Biochemist: A proline sits inside one of the helices at this site on the target, a HIG1 domain-containing protein from Trebouxiophyceae.

The target sequence: MSKEKSLDELRKKTQEDCVHQSIVTGGKAAAWALATAGTVVFLANQYLPTFRKSLGVSGKTALIVTPAFGMYFLQAELTMNECARKRKWTLHDAQH

The starting minibinder, 87 residues long: PLKEKILKKIIKVAIILILWNIIVIYWINDIIKNADDDNNDDVIIVVVILLVFHSITHIAIIKNAIQQIKLEIEEEEEEEEEKKKKQ

Modelled complex:
Amino acid sequence: MSKEKSLDELRKKTQEDCVHQSIVTGGKAAAWALATAGTVVFLANQYLPTFRKSLGVSGKTALIVTPAFGMYFLQAELTMNECARKRKWTLHDAQH
Amino acid sequence: PLKEKILKKIIKVAIILILWNIIVIYWINDIIKNADDDNNDDVIIVVVILLVFHSITHIAIIKNAIQQIKLEIEEEEEEEEEKKKKQ
């Protein structure tokens, strides 16, 4: 009885750790994507007069935000997949 | 139960996808609306780039949702196995 409750607590703790790690790494990836895309758009705005004239604030915002939003989910999924594999091995070792 | 947890996640993902698509449609319309006749070729390039990013983002959201649903199913299967051992 007490071993089964301890194993159940380990299962819940490892799942919560995986979710937390995926959110943190996804957020870091989104921050890097925002910095990178913002720099590229800023430089394009300074050195490409056609880009500066052709594209309003909405277009420039879309080019920065869209990749950042996508990078959050891509990195979060990659981290969750890796963490789920490690969780499976941790639970296997705990049972044996 | 498990069906209720899965349904809640599907609804959340659907809301996120709907809101994201509305935002992207608004951005594309605003870009086209502000385009001058002299800038049409540049506007087309920007819209194509945004559609590529949108497609990649849409796929990433769906994959993330699928992984979360897999983890919910695995958790419920582990709980059912524990209940069998208590018999």
């Amino acid at each position: 009885m007490s071993k089964e409750k301890s194993l159940d607590e380990l299962r819940k703790k490892t799942q919560e750790d995986c979710v937390h790690q995926s959110i943190v790494t996804g957020g870091k990836a989104a921050a890097w994507a925002l910095a990178t895309a913002g720099t590229v758009v800023f430089l394009a705005n300074q050195y490409l007069p056609t880009f500066r004239k052709s594209l309003g604030v909405s277009g420039k915002t879309a080019l920065i935000v869209t990749p950042a939003f996508g990078m959050y989910f891509l990195q979060a999924e990659l981290t969750m997949n890796e963490c789920a594999r490690k969780r499976k091995w941790t639970l296997h070792d705990a049972q044996h | 139960p498990l069906k209720e947890k899965i349904l809640k996640k599907i609804i959340k993902v659907a809301i996120i996808l709907i809101l994201w698509n509305i935002i992207v449609i608004y951005w594309i319309n605003d870009i086209i609306k502000n385009a001058d006749d002299d800038n049409n070729d540049d506007v087309i390039i920007v819209v194509v780039i945004l559609l590529v990013f949108h497609s990649i983002t849409h796929i990433a959201i769906i994959k993330n949702a699928i992984q979360q649903i897999k983890l919910e199913i695995e958790e419920e299967e582990e709980e059912e196995e524990e209940k069998k051992k208590k018999q």

What kind of evidence do we have?

Structural biologist: Every structure and outcome is a computed prediction about the interface, and none is measured. Each mutant is built on the current lead and compared with it.

Biochemist: What happens with isoleucine in place of Thr57, in the binder's second helix?

Structural biologist: Predicted affinity decreases. Threonine hydrogen-bonds to the backbone of target Thr66 and lies against Phe69 and Gly70, whereas the mutant cannot be placed reliably. Isoleucine lacks the hydroxyl and may be too bulky here.

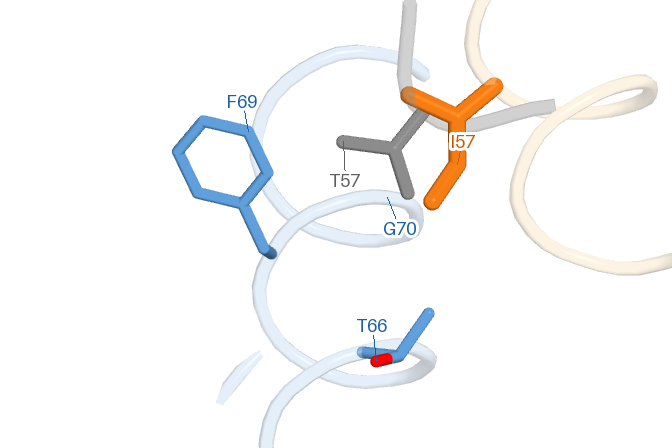
Isoleucine in place of Thr57, with the old side chain gray, the new one orange, and target Thr66, Phe69 and Gly70 blue. Here and below, any dashes link polar atoms that lie close in one sampled model; the text follows the consensus of the predictions, so the two can differ.

Biochemist: And phenylalanine in place of Val24, in the first helix?

Structural biologist: It comes out ahead in the prediction and becomes the current lead. Valine has no consistent contact, and the ring only grazes target Thr66. Binder Trp27 gains target Thr61 while binder Ala60 loses target Phe73, so the benefit may be indirect.

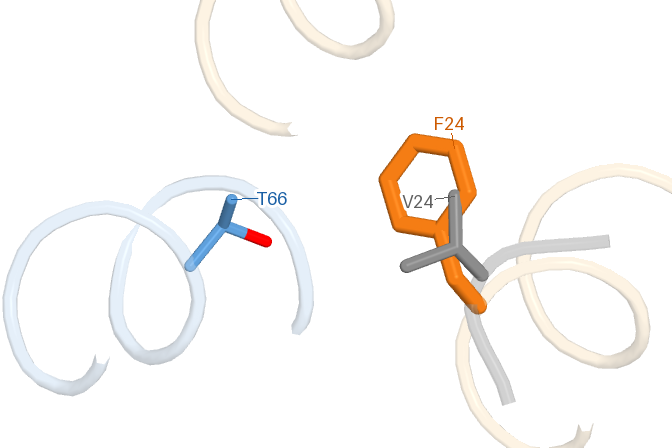
Phenylalanine in place of Val24, with target Thr66.

Biochemist: What about methionine in place of Leu71 with isoleucine in place of Glu82, along the second helix?

Structural biologist: Predicted binding is stronger, and both are kept. The longer, flexible methionine retains target Met80 and Ala84 and adds Gln15 and Cys18. Isoleucine gives up a salt bridge to target Arg11, but binder Glu75 and Glu79 pair with that arginine instead. Neither substitution can be credited alone.

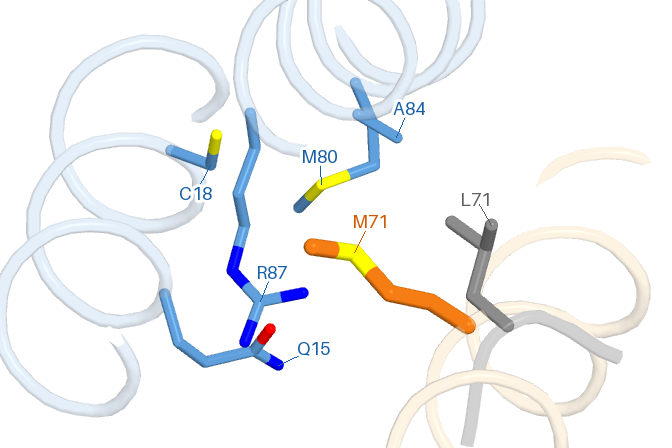
Methionine in place of Leu71, with target Gln15, Cys18, Met80, Ala84 and Arg87.

Biochemist: How does phenylalanine in place of Trp27 fare, in the first helix?

Structural biologist: Predicted affinity decreases sharply. Tryptophan covers target Ser58, Thr61, Ala62 and Val65, and with the smaller ring the binding arrangement becomes uncertain. These small target side chains probably leave room that takes a broad indole to fill.

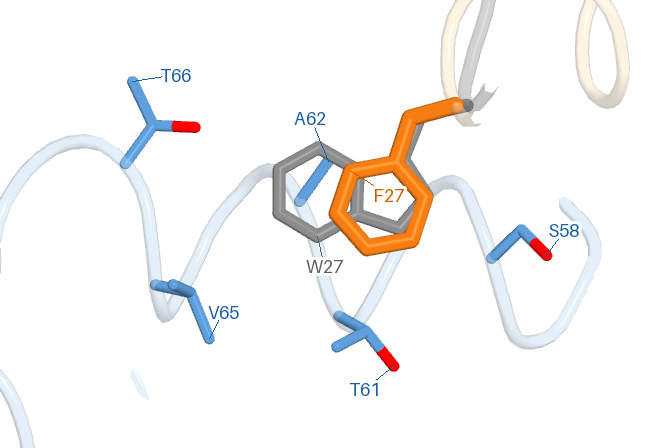
Phenylalanine in place of Trp27, with target Ser58, Thr61, Ala62, Val65 and Thr66.

Biochemist: And histidine in place of Ile82?

Structural biologist: That mutant comes out behind in the prediction. Histidine reaches target Glu4, where isoleucine has no regular partner, but target Arg11 trades binder Glu79 for Glu78. That exchange may cost more than the new contact returns.

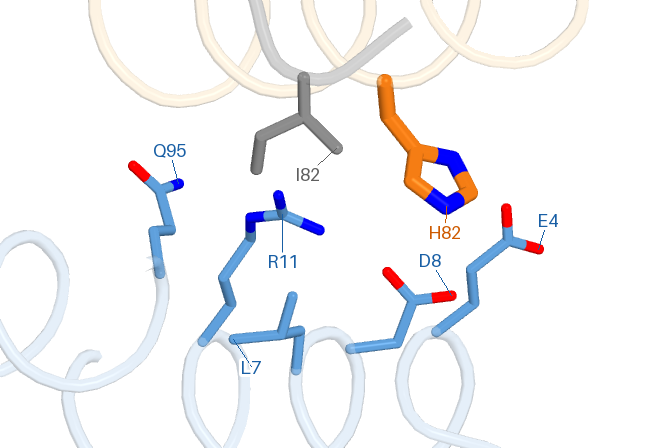
Histidine in place of Ile82, with target Glu4, Leu7, Asp8, Arg11 and Gln95.

Biochemist: Take isoleucine in place of Val46 and methionine in place of Ile61, both in the second helix.

Structural biologist: Predicted binding is weaker. Valine touches target Leu55 and Leu63, but isoleucine keeps only Leu55. Methionine meets the same target rings as before, Phe69 and Phe73. The lost contact is a possible cause, though either substitution could be responsible.

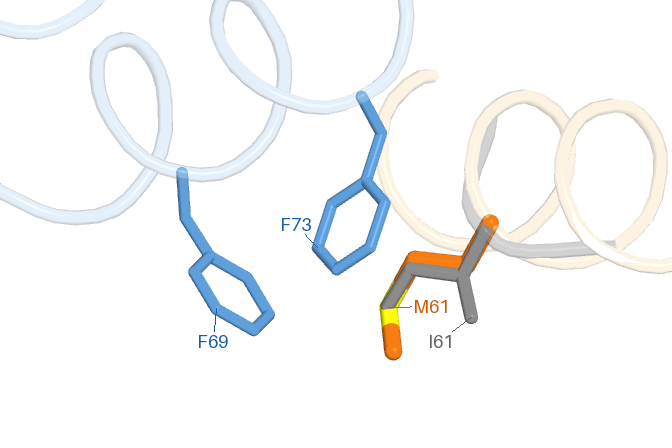
Methionine in place of Ile61, with target Phe69 and Phe73.

Biochemist: What does methionine in place of Asn64 do, midway along that helix?

Structural biologist: Predicted affinity decreases. Asparagine touches only target Phe73, and methionine adds Ala76 and Glu77. However, binder Glu75 and Glu79 lose their salt bridges to target Arg11, which may outweigh the local gain.

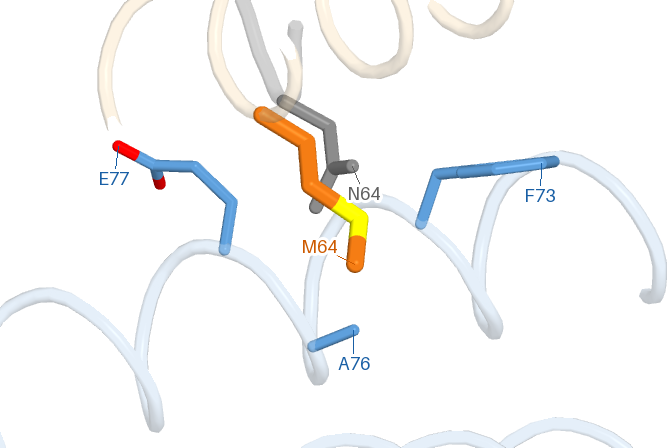
Methionine in place of Asn64, with target Phe73, Ala76 and Glu77.

Biochemist: And tyrosine in place of Asn64?

Structural biologist: Predicted binding is about the same, so asparagine stays. Tyrosine reaches the same target residues as methionine without sacrificing those salt bridges. Covering more surface here is apparently not enough by itself.

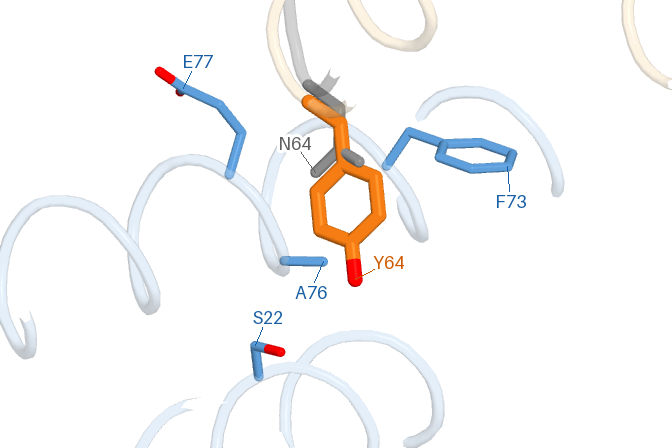
Tyrosine in place of Asn64, with target Ser22, Phe73, Ala76 and Glu77.

Biochemist: What about histidine in place of Lys86, near the binder's C-terminus?

Structural biologist: The prediction is level, and the current lead stands. Both side chains rest against target Glu4, so little changes locally, although binder Val46 slips away from target Leu63.

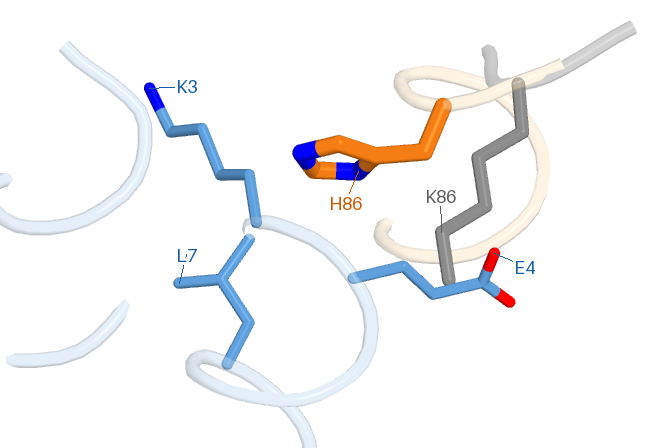
Histidine in place of Lys86, with target Lys3, Glu4 and Leu7.

Biochemist: And phenylalanine in place of Asp42, early in the second helix?

Structural biologist: Predicted affinity increases, and this mutant becomes the current lead. Aspartate touches just target Thr50, while the ring also spreads over Phe51, Ser54 and Leu55. This partly greasy patch plausibly prefers an aromatic group to a charge. Binder Asn39, in the loop, also gains a hydrogen bond to target Ser54.

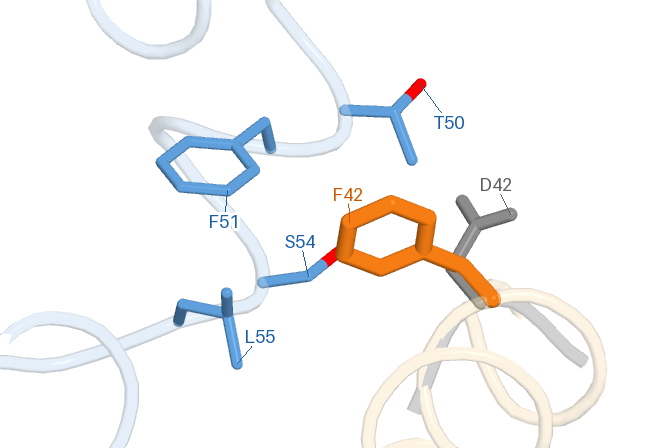
Phenylalanine in place of Asp42, with target Thr50, Phe51, Ser54 and Leu55.

Biochemist: How about tyrosine in place of His54, further along that helix?

Structural biologist: It comes out behind in the prediction. Either ring merely brushes target Thr66, so the contacts offer no explanation.

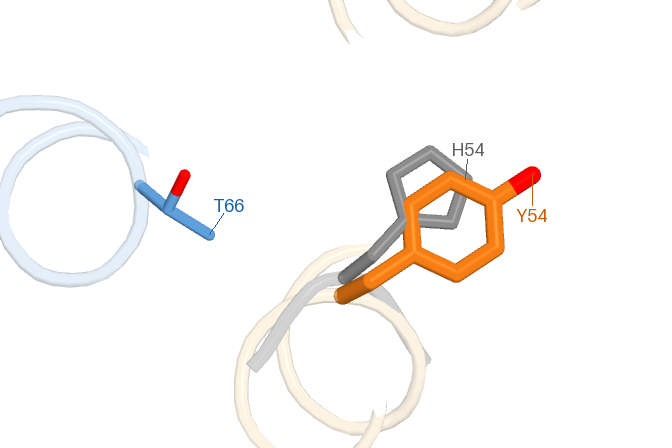
Tyrosine in place of His54, with target Thr66.

Biochemist: What happens with glutamine in place of Trp27?

Structural biologist: Predicted binding is much weaker. Of the tryptophan's target partners, only Ala62 remains. Since neither a smaller ring nor a flexible amide can stand in, the indole's size and shape seem to matter.

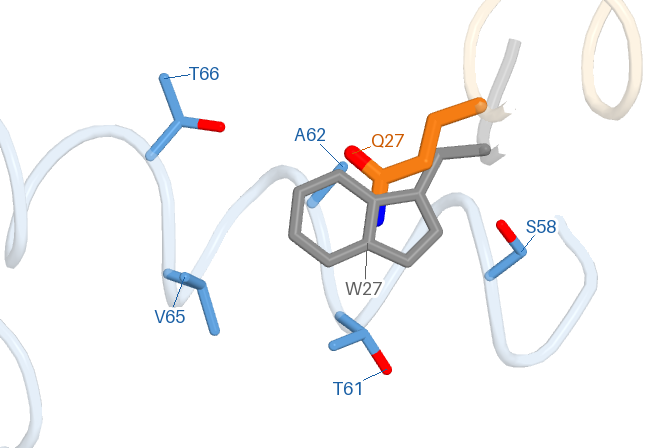
Glutamine in place of Trp27, with target Ser58, Thr61, Ala62, Val65 and Thr66.

Biochemist: And leucine in place of Glu75, late in the second helix?

Structural biologist: Predicted affinity increases, so leucine is carried forward. Glutamate has a salt bridge to target Arg11 and a hydrogen bond to Gln15. Leucine loses both but still lies against Gln15, while binder Glu78 picks up the arginine. With a neighbour serving that charge, nonpolar contact may be worth more here.

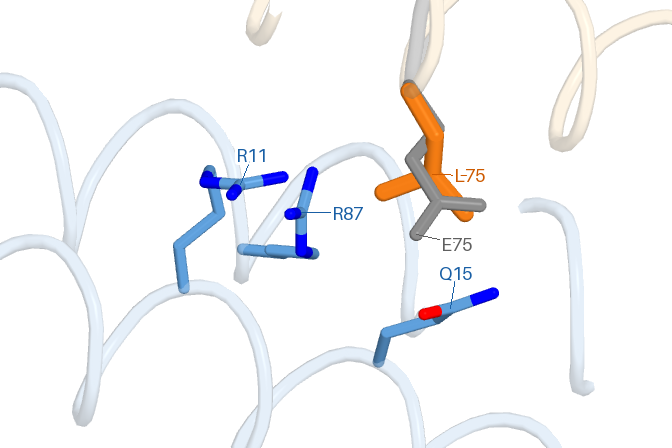
Leucine in place of Glu75, with target Arg11, Gln15 and Arg87.

Biochemist: Consider glutamine in place of Trp20, arginine in place of Glu74 and aspartate in place of Glu79.

Structural biologist: Predicted affinity is essentially unchanged, and none is kept. In the first helix, glutamine holds target Phe69 but loses Thr66. In the second, arginine forfeits a salt bridge to target Lys88, and aspartate still pairs with target Arg11 but sits near the like-charged Asp8. Binder Met71 gains target Met80, so opposing effects may cancel.

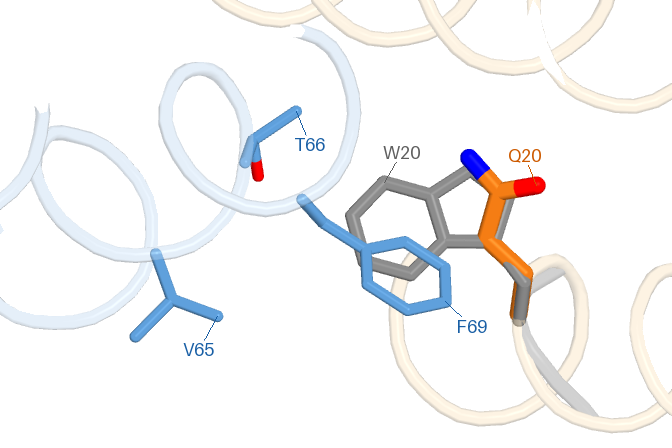
Glutamine in place of Trp20, with target Val65, Thr66 and Phe69.

Biochemist: What about tyrosine in place of Asn64, arginine in place of Gln67 and glutamate in place of Ile82?

Structural biologist: Together they come out ahead in the prediction and form the current lead. Tyrosine again extends from target Phe73 to Ala76 and Glu77, and now hydrogen-bonds to Ser22. Arginine preserves glutamine's contact with target Met80 and hydrogen bond to Asn81. Where isoleucine only leans on target Arg11, glutamate forms a salt bridge, taking over from binder Glu78 and Glu79. Tyrosine alone is neutral in an earlier design, so the gain may need the combination.

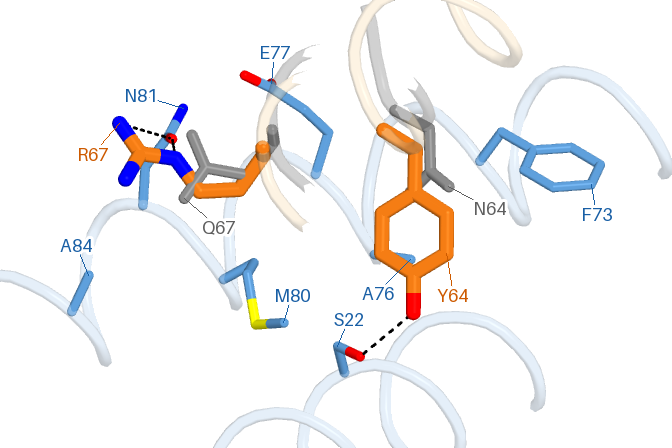
Tyrosine in place of Asn64 and arginine in place of Gln67, with target Ser22, Phe73, Glu77, Met80 and Asn81.

Biochemist: And asparagine in place of Leu50 with lysine in place of Glu82, both in the second helix?

Structural biologist: Predicted binding is weaker. Leucine sits against target Ala62 and Leu63, a nonpolar patch that polar asparagine only skims. Lysine pairs with target Asp8 but puts a positive charge beside Arg11, the glutamate's former partner. Either could account for the decline.

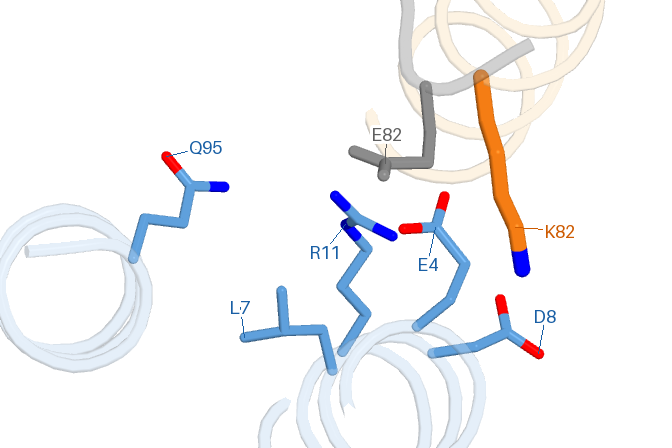
Lysine in place of Glu82, with target Glu4, Leu7, Asp8, Arg11 and Gln95.

Biochemist: Take glutamine in place of Phe53, serine in place of Thr57, leucine in place of Glu79 and histidine in place of Lys86.

Structural biologist: Predicted affinity increases, and all four are kept. Glutamine maintains the ring's contacts with target Thr66 and Pro67. Serine loses threonine's backbone hydrogen bond and just grazes target Gly70, so that bond appears dispensable, and isoleucine's trouble there may be bulk. Leucine removes a negative charge near target Asp8 and lies against Asp8 and Lys12. Histidine replaces a salt bridge to target Glu4 with a hydrogen bond. Relieving repulsion is a plausible benefit, but the contributions cannot be separated.

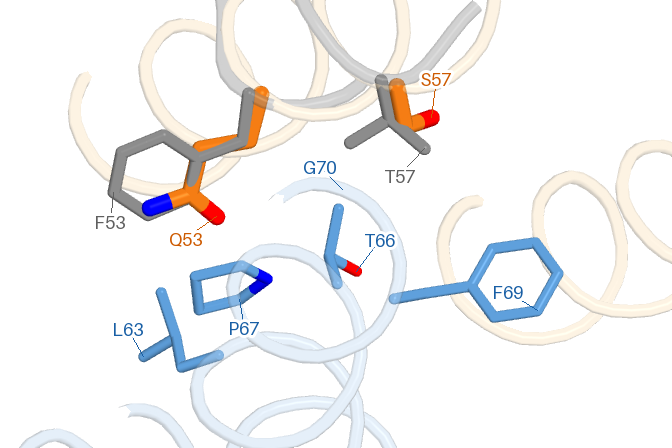
Glutamine in place of Phe53 and serine in place of Thr57, with target Leu63, Thr66, Pro67, Phe69 and Gly70.

Biochemist: And leucine in place of His54?

Structural biologist: Predicted binding hardly changes, so histidine stays. Both make only glancing contact with target Thr66. Binder Trp20 gains target Val65 and binder Phe24 settles against target Thr66, without evident benefit.

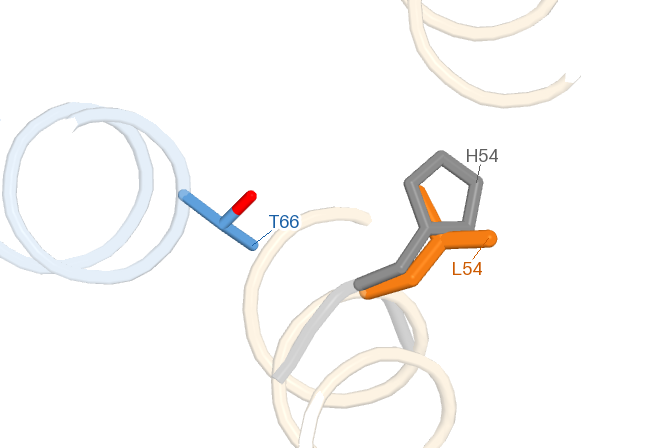
Leucine in place of His54, with target Thr66.

Biochemist: Which design is best overall?

Structural biologist: The current lead, which has a confidently modelled interface and comes out far ahead of the start in the prediction. It carries Phe24, Phe42, Gln53, Ser57, Tyr64, Arg67, Met71, Leu75, Leu79 and His86, with position 82 back to glutamate.

Its sequence: PLKEKILKKIIKVAIILILWNIIFIYWINDIIKNADDDNNDFVIIVVVILLVQHSISHIAIIKYAIRQIKMEIELEEELEEEKKKHQ

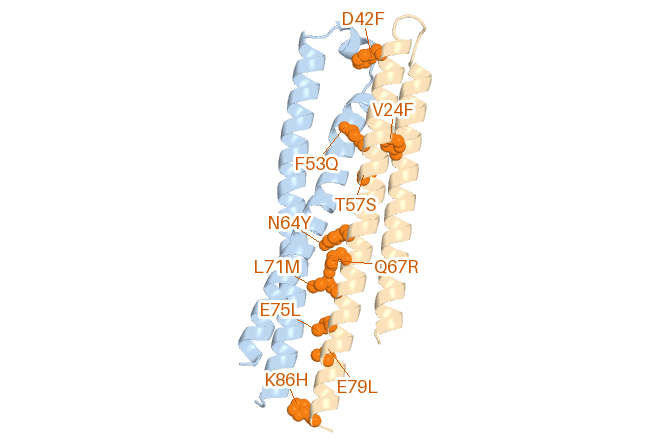
The final complex, with the target pale blue, the binder pale orange and side chains that differ from the start as orange spheres.

Biochemist: So what does this target want from a binder?

Structural biologist: The predictions favor tryptophan at binder position 27, over target Ser58 to Val65, and phenylalanine at 42, by target Phe51 and Leu55. Phenylalanine at 24 also helps, perhaps indirectly. The best design uses nonpolar side chains at 46, 50 and 61 against the target's leucines and phenylalanines, and a small one at 57 facing target Gly70. Tyr64, Arg67 and Met71 line the target from Phe73 to Ala84, though their support comes from combined substitutions.

At the charged end, the predictions favor leucine at 75 and, less certainly, at 79, with a glutamate such as binder Glu82 serving target Arg11. They argue against shrinking Trp27, and against isoleucine at 57, tyrosine at 54, methionine at 64 and histidine at 82. More tentatively, they disfavor a polar residue at 50 and like charges beside target Arg11 or Asp8.